# Substitutions in a minibinder against YusV

An isoleucine on a β-strand of the target sat at the heart of this site: the starting binder paired with its backbone and surrounded its side chain. The target was YusV, a probable siderophore transport system ATP-binding protein from Enterobacteriaceae, represented by a sequence that may be just one domain.

Target sequence: MSELNRERGFTLAAVLHDLNQACRYATHLIALRDGRIVAEGAPKEIVTPELIEAVYGLRCMIIDDPVAHTPLVVPLGRR

Starting 78-residue minibinder: QRRRYNVEVADLDYDPDDPDDPPYGPDPNDPDVTRLEVEAENGNVLELLVSKRWRRSPRGRRLIPLIVEAVRRFLAAQ

Backbone model:
């Protein structure tokens, strides 16, 4: 899978990709930022547009993953 | 009873373009991982897979105890 290398120009995009994979498979999610745990709990309970914007500074929408039925974070694009 | 928990860690500070900032978990470019077993007082057990590079990094060294304690609290509540 080389698509991750294509995303290296956007650190936030790579982390969002990891977060979506975590949402798909996790029973419990632990989010880390600035050397500390900033959120923990079931993905459906903690992965919200408010959390993502507060932590990443990125506006997003949360949709239902059509395969796993877990939260899927979709960036709303730049500016 | 046998219970399976999948606890994932999202490192929101991870920068894939920084060679000194390794990813937390398994990485195709660095498959060397450590298995950390976490056991709660109620006997529930979970195995975390952590990149050895991340575990040895300054961020990993700081965060591992916090992650382990959070996982233990989660397991104890199950």
């Amino acid at each position: 899978m080389s698509e991750l290398n294509r995303e290296r120009g956007f650190t936030l995009a790579a982390v969002l990709h990891d977060l979506n994979q975590a949402c798909r498979y996790a029973t419990h999610l632990i989010a880390l930022r600035d050397g500390r745990i900033v959120a923990e709990g079931a993905p459906k309970e903690i992965v919200t547009p408010e959390l993502i914007e507060a932590v990443y500074g990125l506006r997003c929408m949360i949709i239902d993953d059509p395969v796993a039925h877990t939260p899927l974070v979709v960036p709303l694009g730049r500016r | 009873q046998r219970r399976r928990y999948n606890v994932e860690v999202a490192d929101l500070d991870y920068d894939p373009d920084d060679p000194d900032d390794p990813p937390y978990g398994p990485d195709p470019n660095d498959p060397d991982v450590t298995r950390l077993e976490v056991e709660a007082e109620n006997g529930n057990v979970l195995e975390l897979l952590v990149s050895k590079r991340w575990r040895r990094s300054p961020r990993g060294r700081r965060l591992i105890p916090l992650i382990v304690e959070a996982v233990r609290r989660f397991l104890a509540a199950q």

All structures and changes in binding described here were predicted by computation, and none was measured.

That isoleucine was target I30. The binder's first strand ran along target H28, I30 and L32, with binder V7 and V9 against their side chains. From the binder's second helix, I67, A70 and F74 covered the same row, while R73 formed a salt bridge with target E40. Each variant was compared with its parent, the best design up to that point. Substitutions always refer to the binder.

## F74W

F74W scored level with the parent. Phenylalanine in the second helix had rested against target H28. Tryptophan kept that contact, hydrogen-bonded to the histidine and reached target T27. The extra contacts brought no clear benefit, and the substitution was set aside.

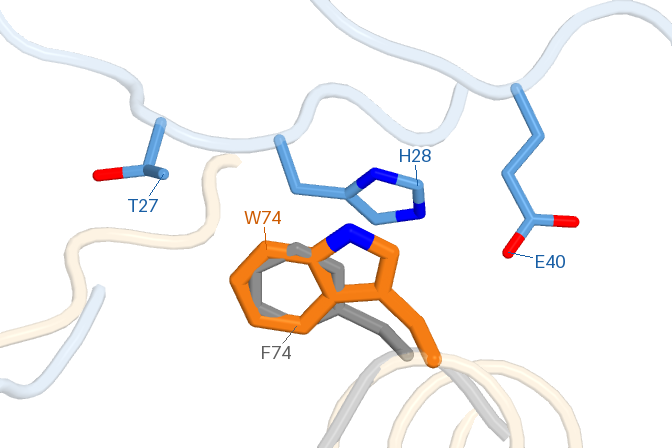
F74W beside target T27, H28 and E40, with the old binder laid onto the new pose; the old side chain is gray, the new one orange and the target residues blue. The close-ups each come from a single predicted structure, whose polar contacts are dashed; the text goes by what most predictions agree on, which may be fewer bonds.

## A70S, V71F, R73S and F74V

Together, A70S, V71F, R73S and F74V scored far below the parent. These second-helix positions had supplied packing against target I30 and H28 and the salt bridge to E40. The variant could not be placed reliably on the target, so its contacts offered no explanation.

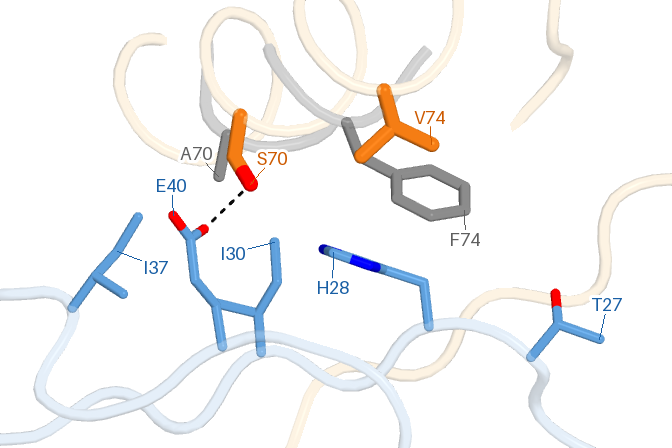
A70S and F74V with target T27, H28, I30, I37 and E40.

## A10V

A10V was computed to be roughly neutral and was not kept. Valine preserved the first strand's backbone hydrogen bonds to target I30 and L32 and reached L19 and L29. Meanwhile binder L12 lost contact with target Y56, which may have offset the added packing.

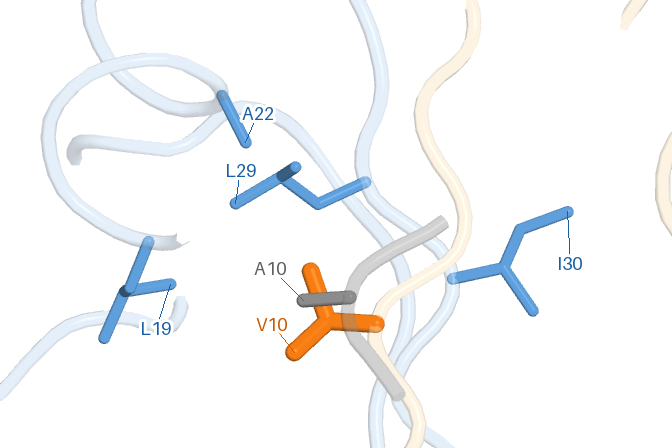
A10V among target L19, A22, L29 and I30.

## D17T

D17T scored about the same as the parent, which stayed in place. This loop aspartate had made no consistent contact with the target. Threonine only grazed target E7 and T11, although the binder's pose shifted.

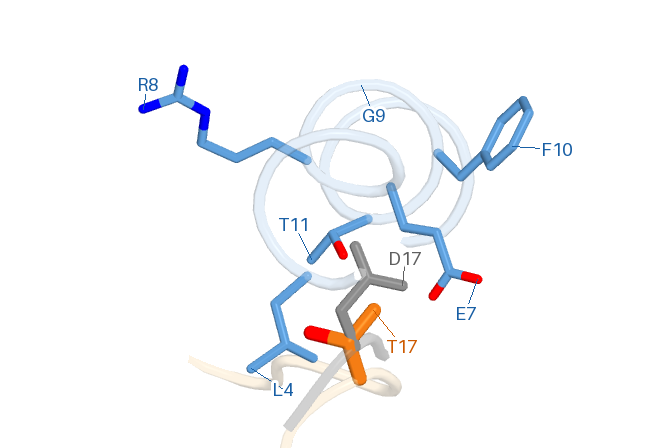
D17T with target L4, E7, R8, G9, F10 and T11.

## A10V, N29D, L46A and E47L

The combination of A10V, N29D, L46A and E47L scored above the parent. In the binder's third strand, positions 46 and 47 had lacked stable target contacts. Now A46 lay against target T11, and L47 paired with the backbone of target T11 and A13. Binder V10 touched target L19, while loop position 29 stayed out of the interface.

Since A10V alone had been neutral, the new strand pairing was a plausible source of the gain, though no single substitution could be credited. All four were carried forward.

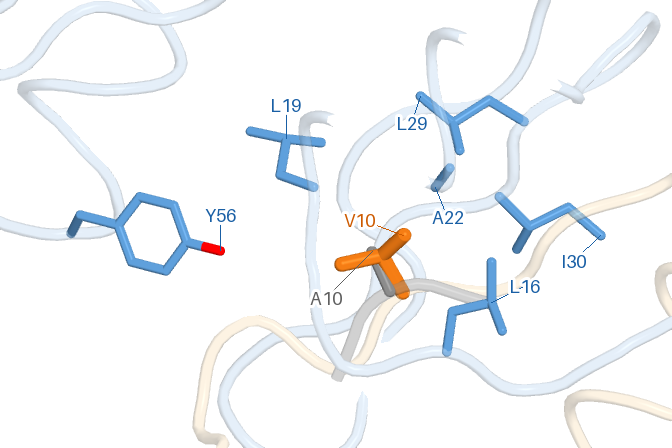
A10V with target L16, L19, A22, L29, I30 and Y56, the old binder laid onto the new pose.

## V71L

V71L made no appreciable difference and was dropped. In the second helix, valine had only brushed target A13 and I30. The longer leucine settled against A13, but binder A70 lost its packing on target I30, suggesting an even trade.

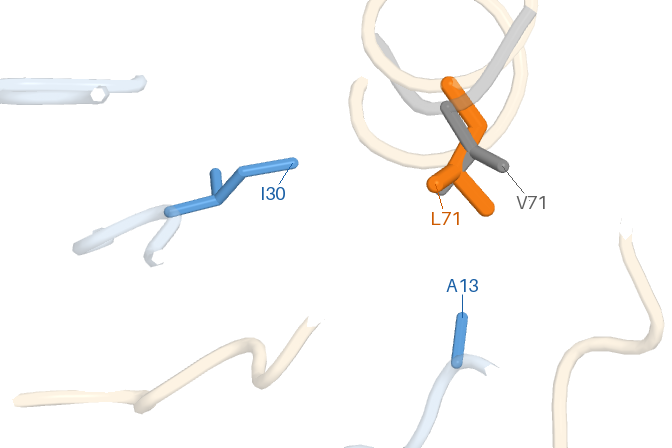
V71L near target A13 and I30.

## E8V, W54Y and F74W

E8V, W54Y and F74W were computed to be strongly favorable together. Valine at position 8 retained the backbone pairing and the contacts with target L16, A22 and A26, exchanging Y25 for L29. In the first helix, Y54 kept tryptophan's contact with target V15 and added H17. Binder W74 reached target T11 as well as H28, and binder Y5 moved from target T11 to L12 and A14.

Valine favors strands and probably suited this nonpolar patch better than a charged glutamate, but its effect was not isolated. This variant became the parent, with all three substitutions.

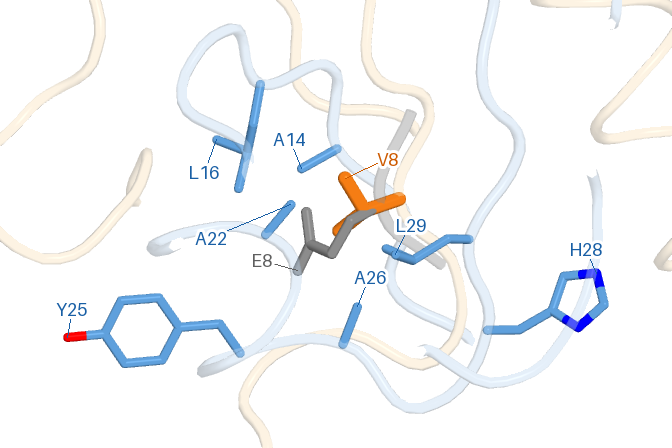
E8V amid target A14, L16, A22, Y25, A26, H28 and L29.

## V8F, P26G and A46I

With V8F, P26G and A46I, the design scored far below the parent. Phenylalanine lost target L29 and met A14 and Y25 instead, and the pose shifted. The binder's loop proline had lain against target A14 and L16, whereas glycine held no lasting contact. Position 46 still touched target T11. Crowding at position 8 or a looser loop could have been responsible.

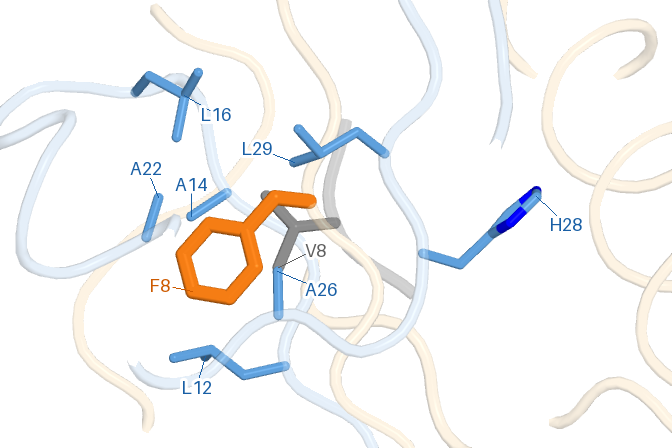
V8F with target L12, A14, L16, A22, A26, H28 and L29.

## D21N, L49I and R73F

The set D21N, L49I and R73F was computed to be highly unfavorable. Binder D21 had contacted target L16 and H17, while R73 only skimmed I37. In the third strand, L49 had packed against target L12 and A14 and paired with the backbone of A13 and V15. No dependable pose emerged for the variant, leaving the cause unresolved.

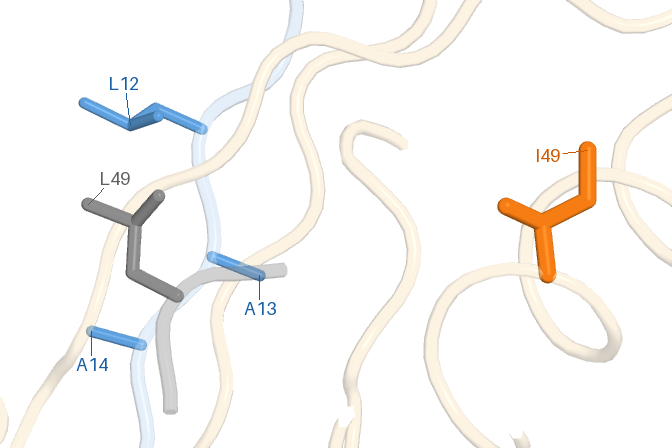
L49I by target L12, A13 and A14, with the variant laid onto the earlier design's pose.

## Y54G

Y54G scored below the parent. Removing the ring eliminated its packing on target V15 and H17. Binder L49 also lost its backbone hydrogen bond to V15, and binder V50 its contact with that residue, although binder Y24 moved against it. This single substitution suggested that tyrosine both covered the target and supported the neighboring strand pairing.

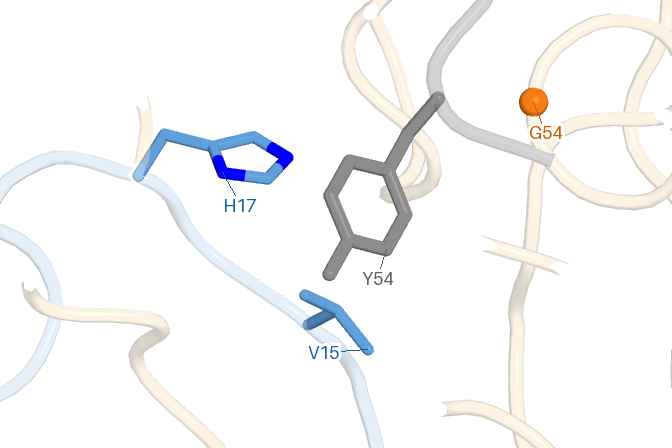
Y54G opposite target V15 and H17.

## V9G, P23L, L47I and A70S

V9G, P23L, L47I and A70S were unfavorable as a group in the computation. Glycine kept the backbone bonds to target A14 and L16 but gave up valine's packing on I30 and L32. Likewise, I47 stayed paired but lost target L12. Position 23 lost its backbone hydrogen bond to target Q21, while S70 remained on I30 and gained a hydrogen bond to E40. Preserving strand pairing was apparently not enough when side-chain packing fell away.

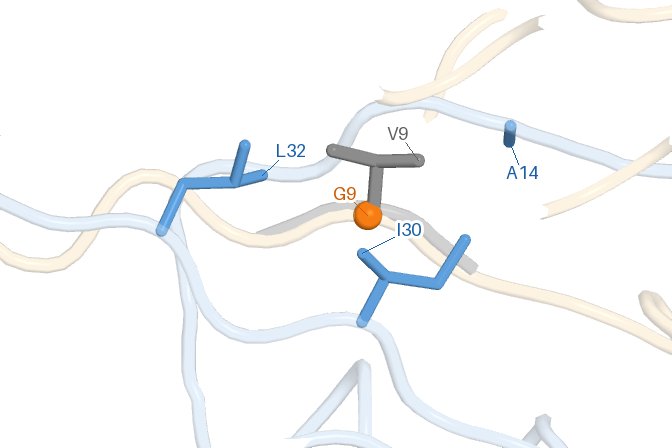
V9G next to target A14, I30 and L32.

## L12F, Y24L and Y54Q

The variant carrying L12F, Y24L and Y54Q scored below the parent. In the loop after the first strand, phenylalanine kept target A31 and V55 and traded packing on L32 for L19, R33 and Y56. Binder L24 reached target V15, but Q54 lost both V15 and H17. That loss echoed Y54G and may have outweighed the additions.

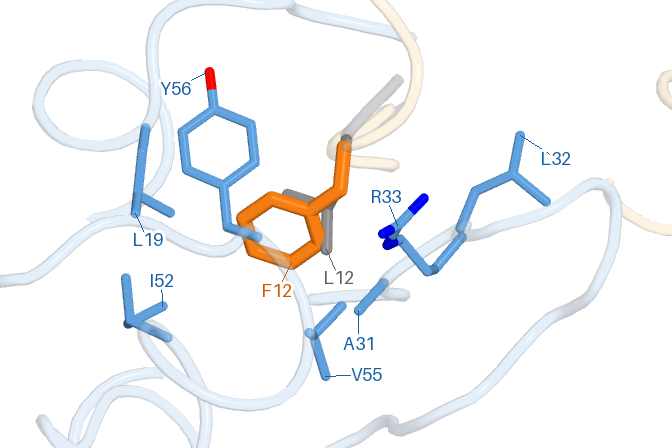
L12F among target L19, A31, L32, R33, I52, V55 and Y56.

## D11M, L49K and Y54R

D11M, L49K and Y54R put the score far below the parent's. Position 11 switched backbone partners from target L16 to I30 and L32, and methionine lay against A22, L29 and Y56, suggesting a rearranged first strand. Binder K49 lost the packing on target L12 and A14 and the bond to V15, while R54 made no stable contact. Charged side chains were probably a poor match for this largely nonpolar stretch.

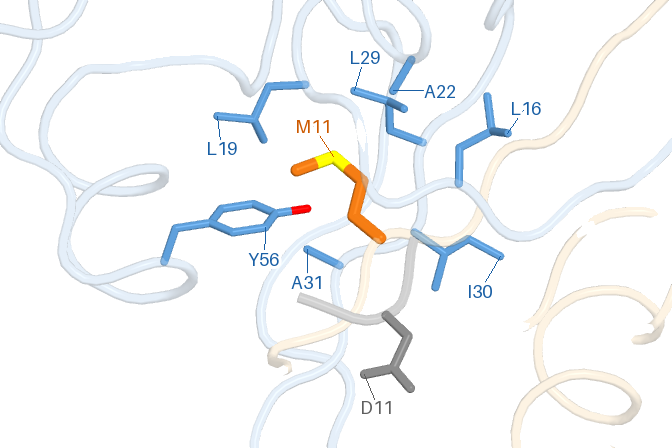
D11M with target L16, L19, A22, L29, I30, A31 and Y56.

## L48E

On its own, L48E was computed to be strongly unfavorable. This third-strand leucine had covered target A13 and A14, whose methyl groups cannot compensate a buried charge. That mismatch was a likely cause, but the variant yielded no trustworthy pose in which to check it.

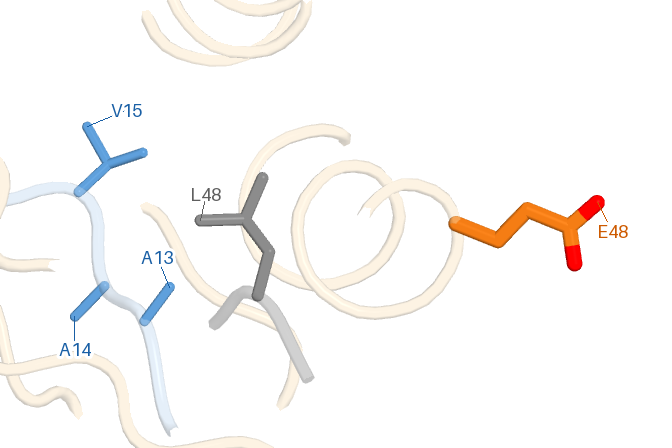
L48E near target A13, A14 and V15, with the variant laid onto the earlier design's pose.

## N6Y

N6Y scored far below the parent. Just ahead of the first strand, asparagine had bridged target L12 and H28 through backbone bonds, and its side chain had hydrogen-bonded to the L12 backbone. Tyrosine bonded to target T27 and H28 and leaned on L12 and Y25, but the hydrogen bonds to L12 disappeared. Binder Y5 also lost its pairing with target Y25 and T27. The small amide seemed to fit this junction in a way the ring could not.

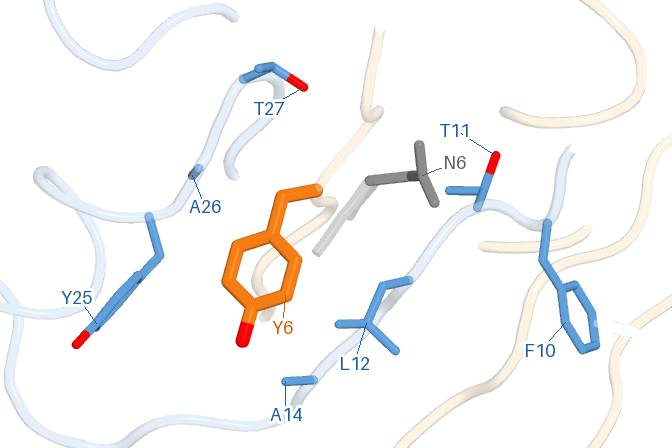
N6Y with target F10, T11, L12, A14, Y25, A26 and T27.

## Y5R, G25M, L47G and Y54F

The computed effect of Y5R, G25M, L47G and Y54F was very unfavorable. Arginine gave up tyrosine's packing on target L12, A14 and Y25, and its backbone paired with F10 and L12 instead of Y25 and T27. Binder N6 again lost its bonds to target L12. Although M25 reached target Q21, G47 no longer packed on L12, and F54 left V15 and H17. An aromatic ring at position 54 thus did not guarantee contact, at least alongside these other changes.

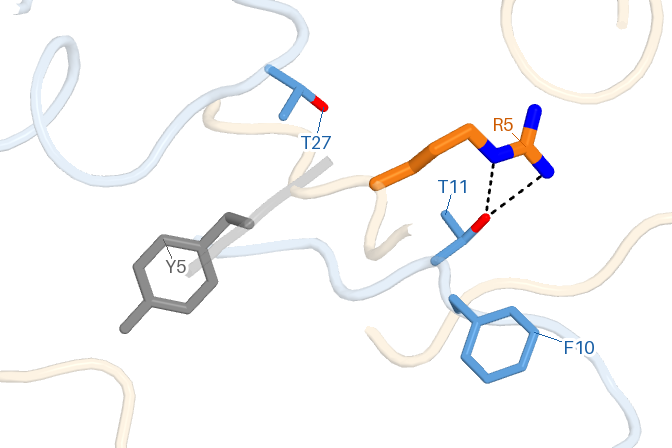
Y5R beside target F10, T11 and T27, with the old binder laid onto the new pose.

## D21I

D21I scored above the parent and was kept. The loop aspartate had touched target L16 and H17 and hydrogen-bonded to the H17 backbone, whereas isoleucine contacted only L16. Nearby, binder D11 and L12 picked up contacts with target H17, though binder L12 lost target L32 and V55, and binder V8 lost A22. A nonpolar neighbor for target L16 may have been worth more than the old hydrogen bond, and the local rearrangement may also have contributed.

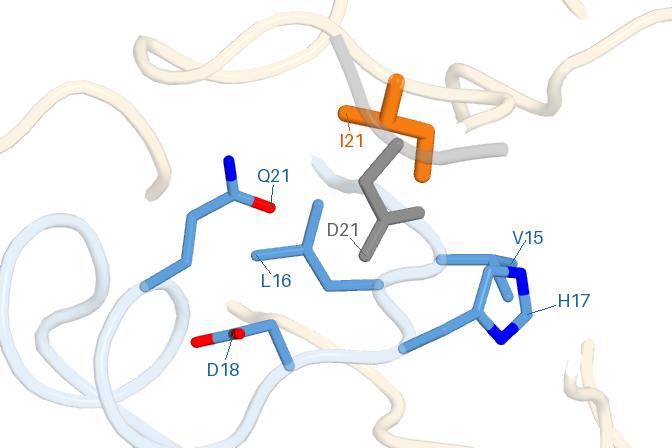
D21I with target V15, L16, H17, D18 and Q21.

## The resulting design

The D21I variant was the best overall and scored far above the starting design. It carried E8V, A10V, D21I, N29D, L46A, E47L, W54Y and F74W, and its interface was predicted with confidence.

Final sequence: QRRRYNVVVVDLDYDPDDPDIPPYGPDPDDPDVTRLEVEAENGNVALLLVSKRYRRSPRGRRLIPLIVEAVRRWLAAQ

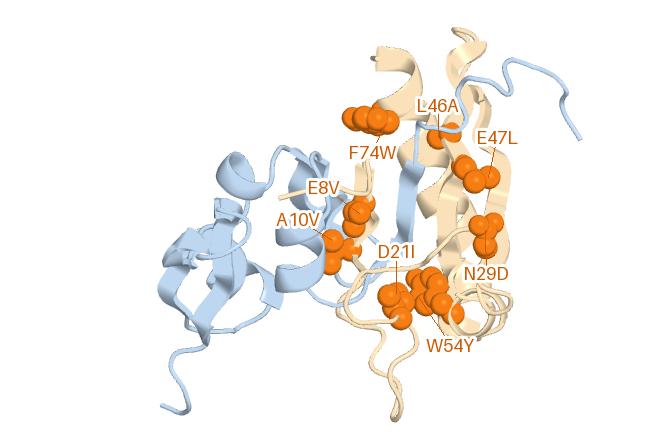
The whole final complex, with the target pale blue, the binder pale orange and side chains that differ from the start as orange spheres.

## What this target wants from a binder

The predictions favored backbone pairing with two stretches of the target, T11 to L16 and H28 to L32. Binder residues 6 to 11 linked both, while L47 and L49 paired along the first. Around this framework, the favored side chains were mostly nonpolar: compact valines at binder positions 8 and 9, leucines at 47 to 49, and isoleucine at 21 against target L16. Tyrosines at binder positions 5 and 54 covered target A14 and Y25, and V15 and H17, respectively. Position 6 favored asparagine, with its side-chain bond to the target backbone.

Single substitutions gave the clearest support for binder N6, I21, L48 and Y54; the other preferences were inferred from groups. The predictions argued against glutamate at 48, a bulky ring at 6 and removal of the side chain at 54. More tentatively, they disfavored phenylalanine at 8, glycine at 9 or 26, and positive charge at 5, 49 or 54. Modestly enlarging position 10, 71 or 74 alone added local contacts without a clear gain in predicted binding.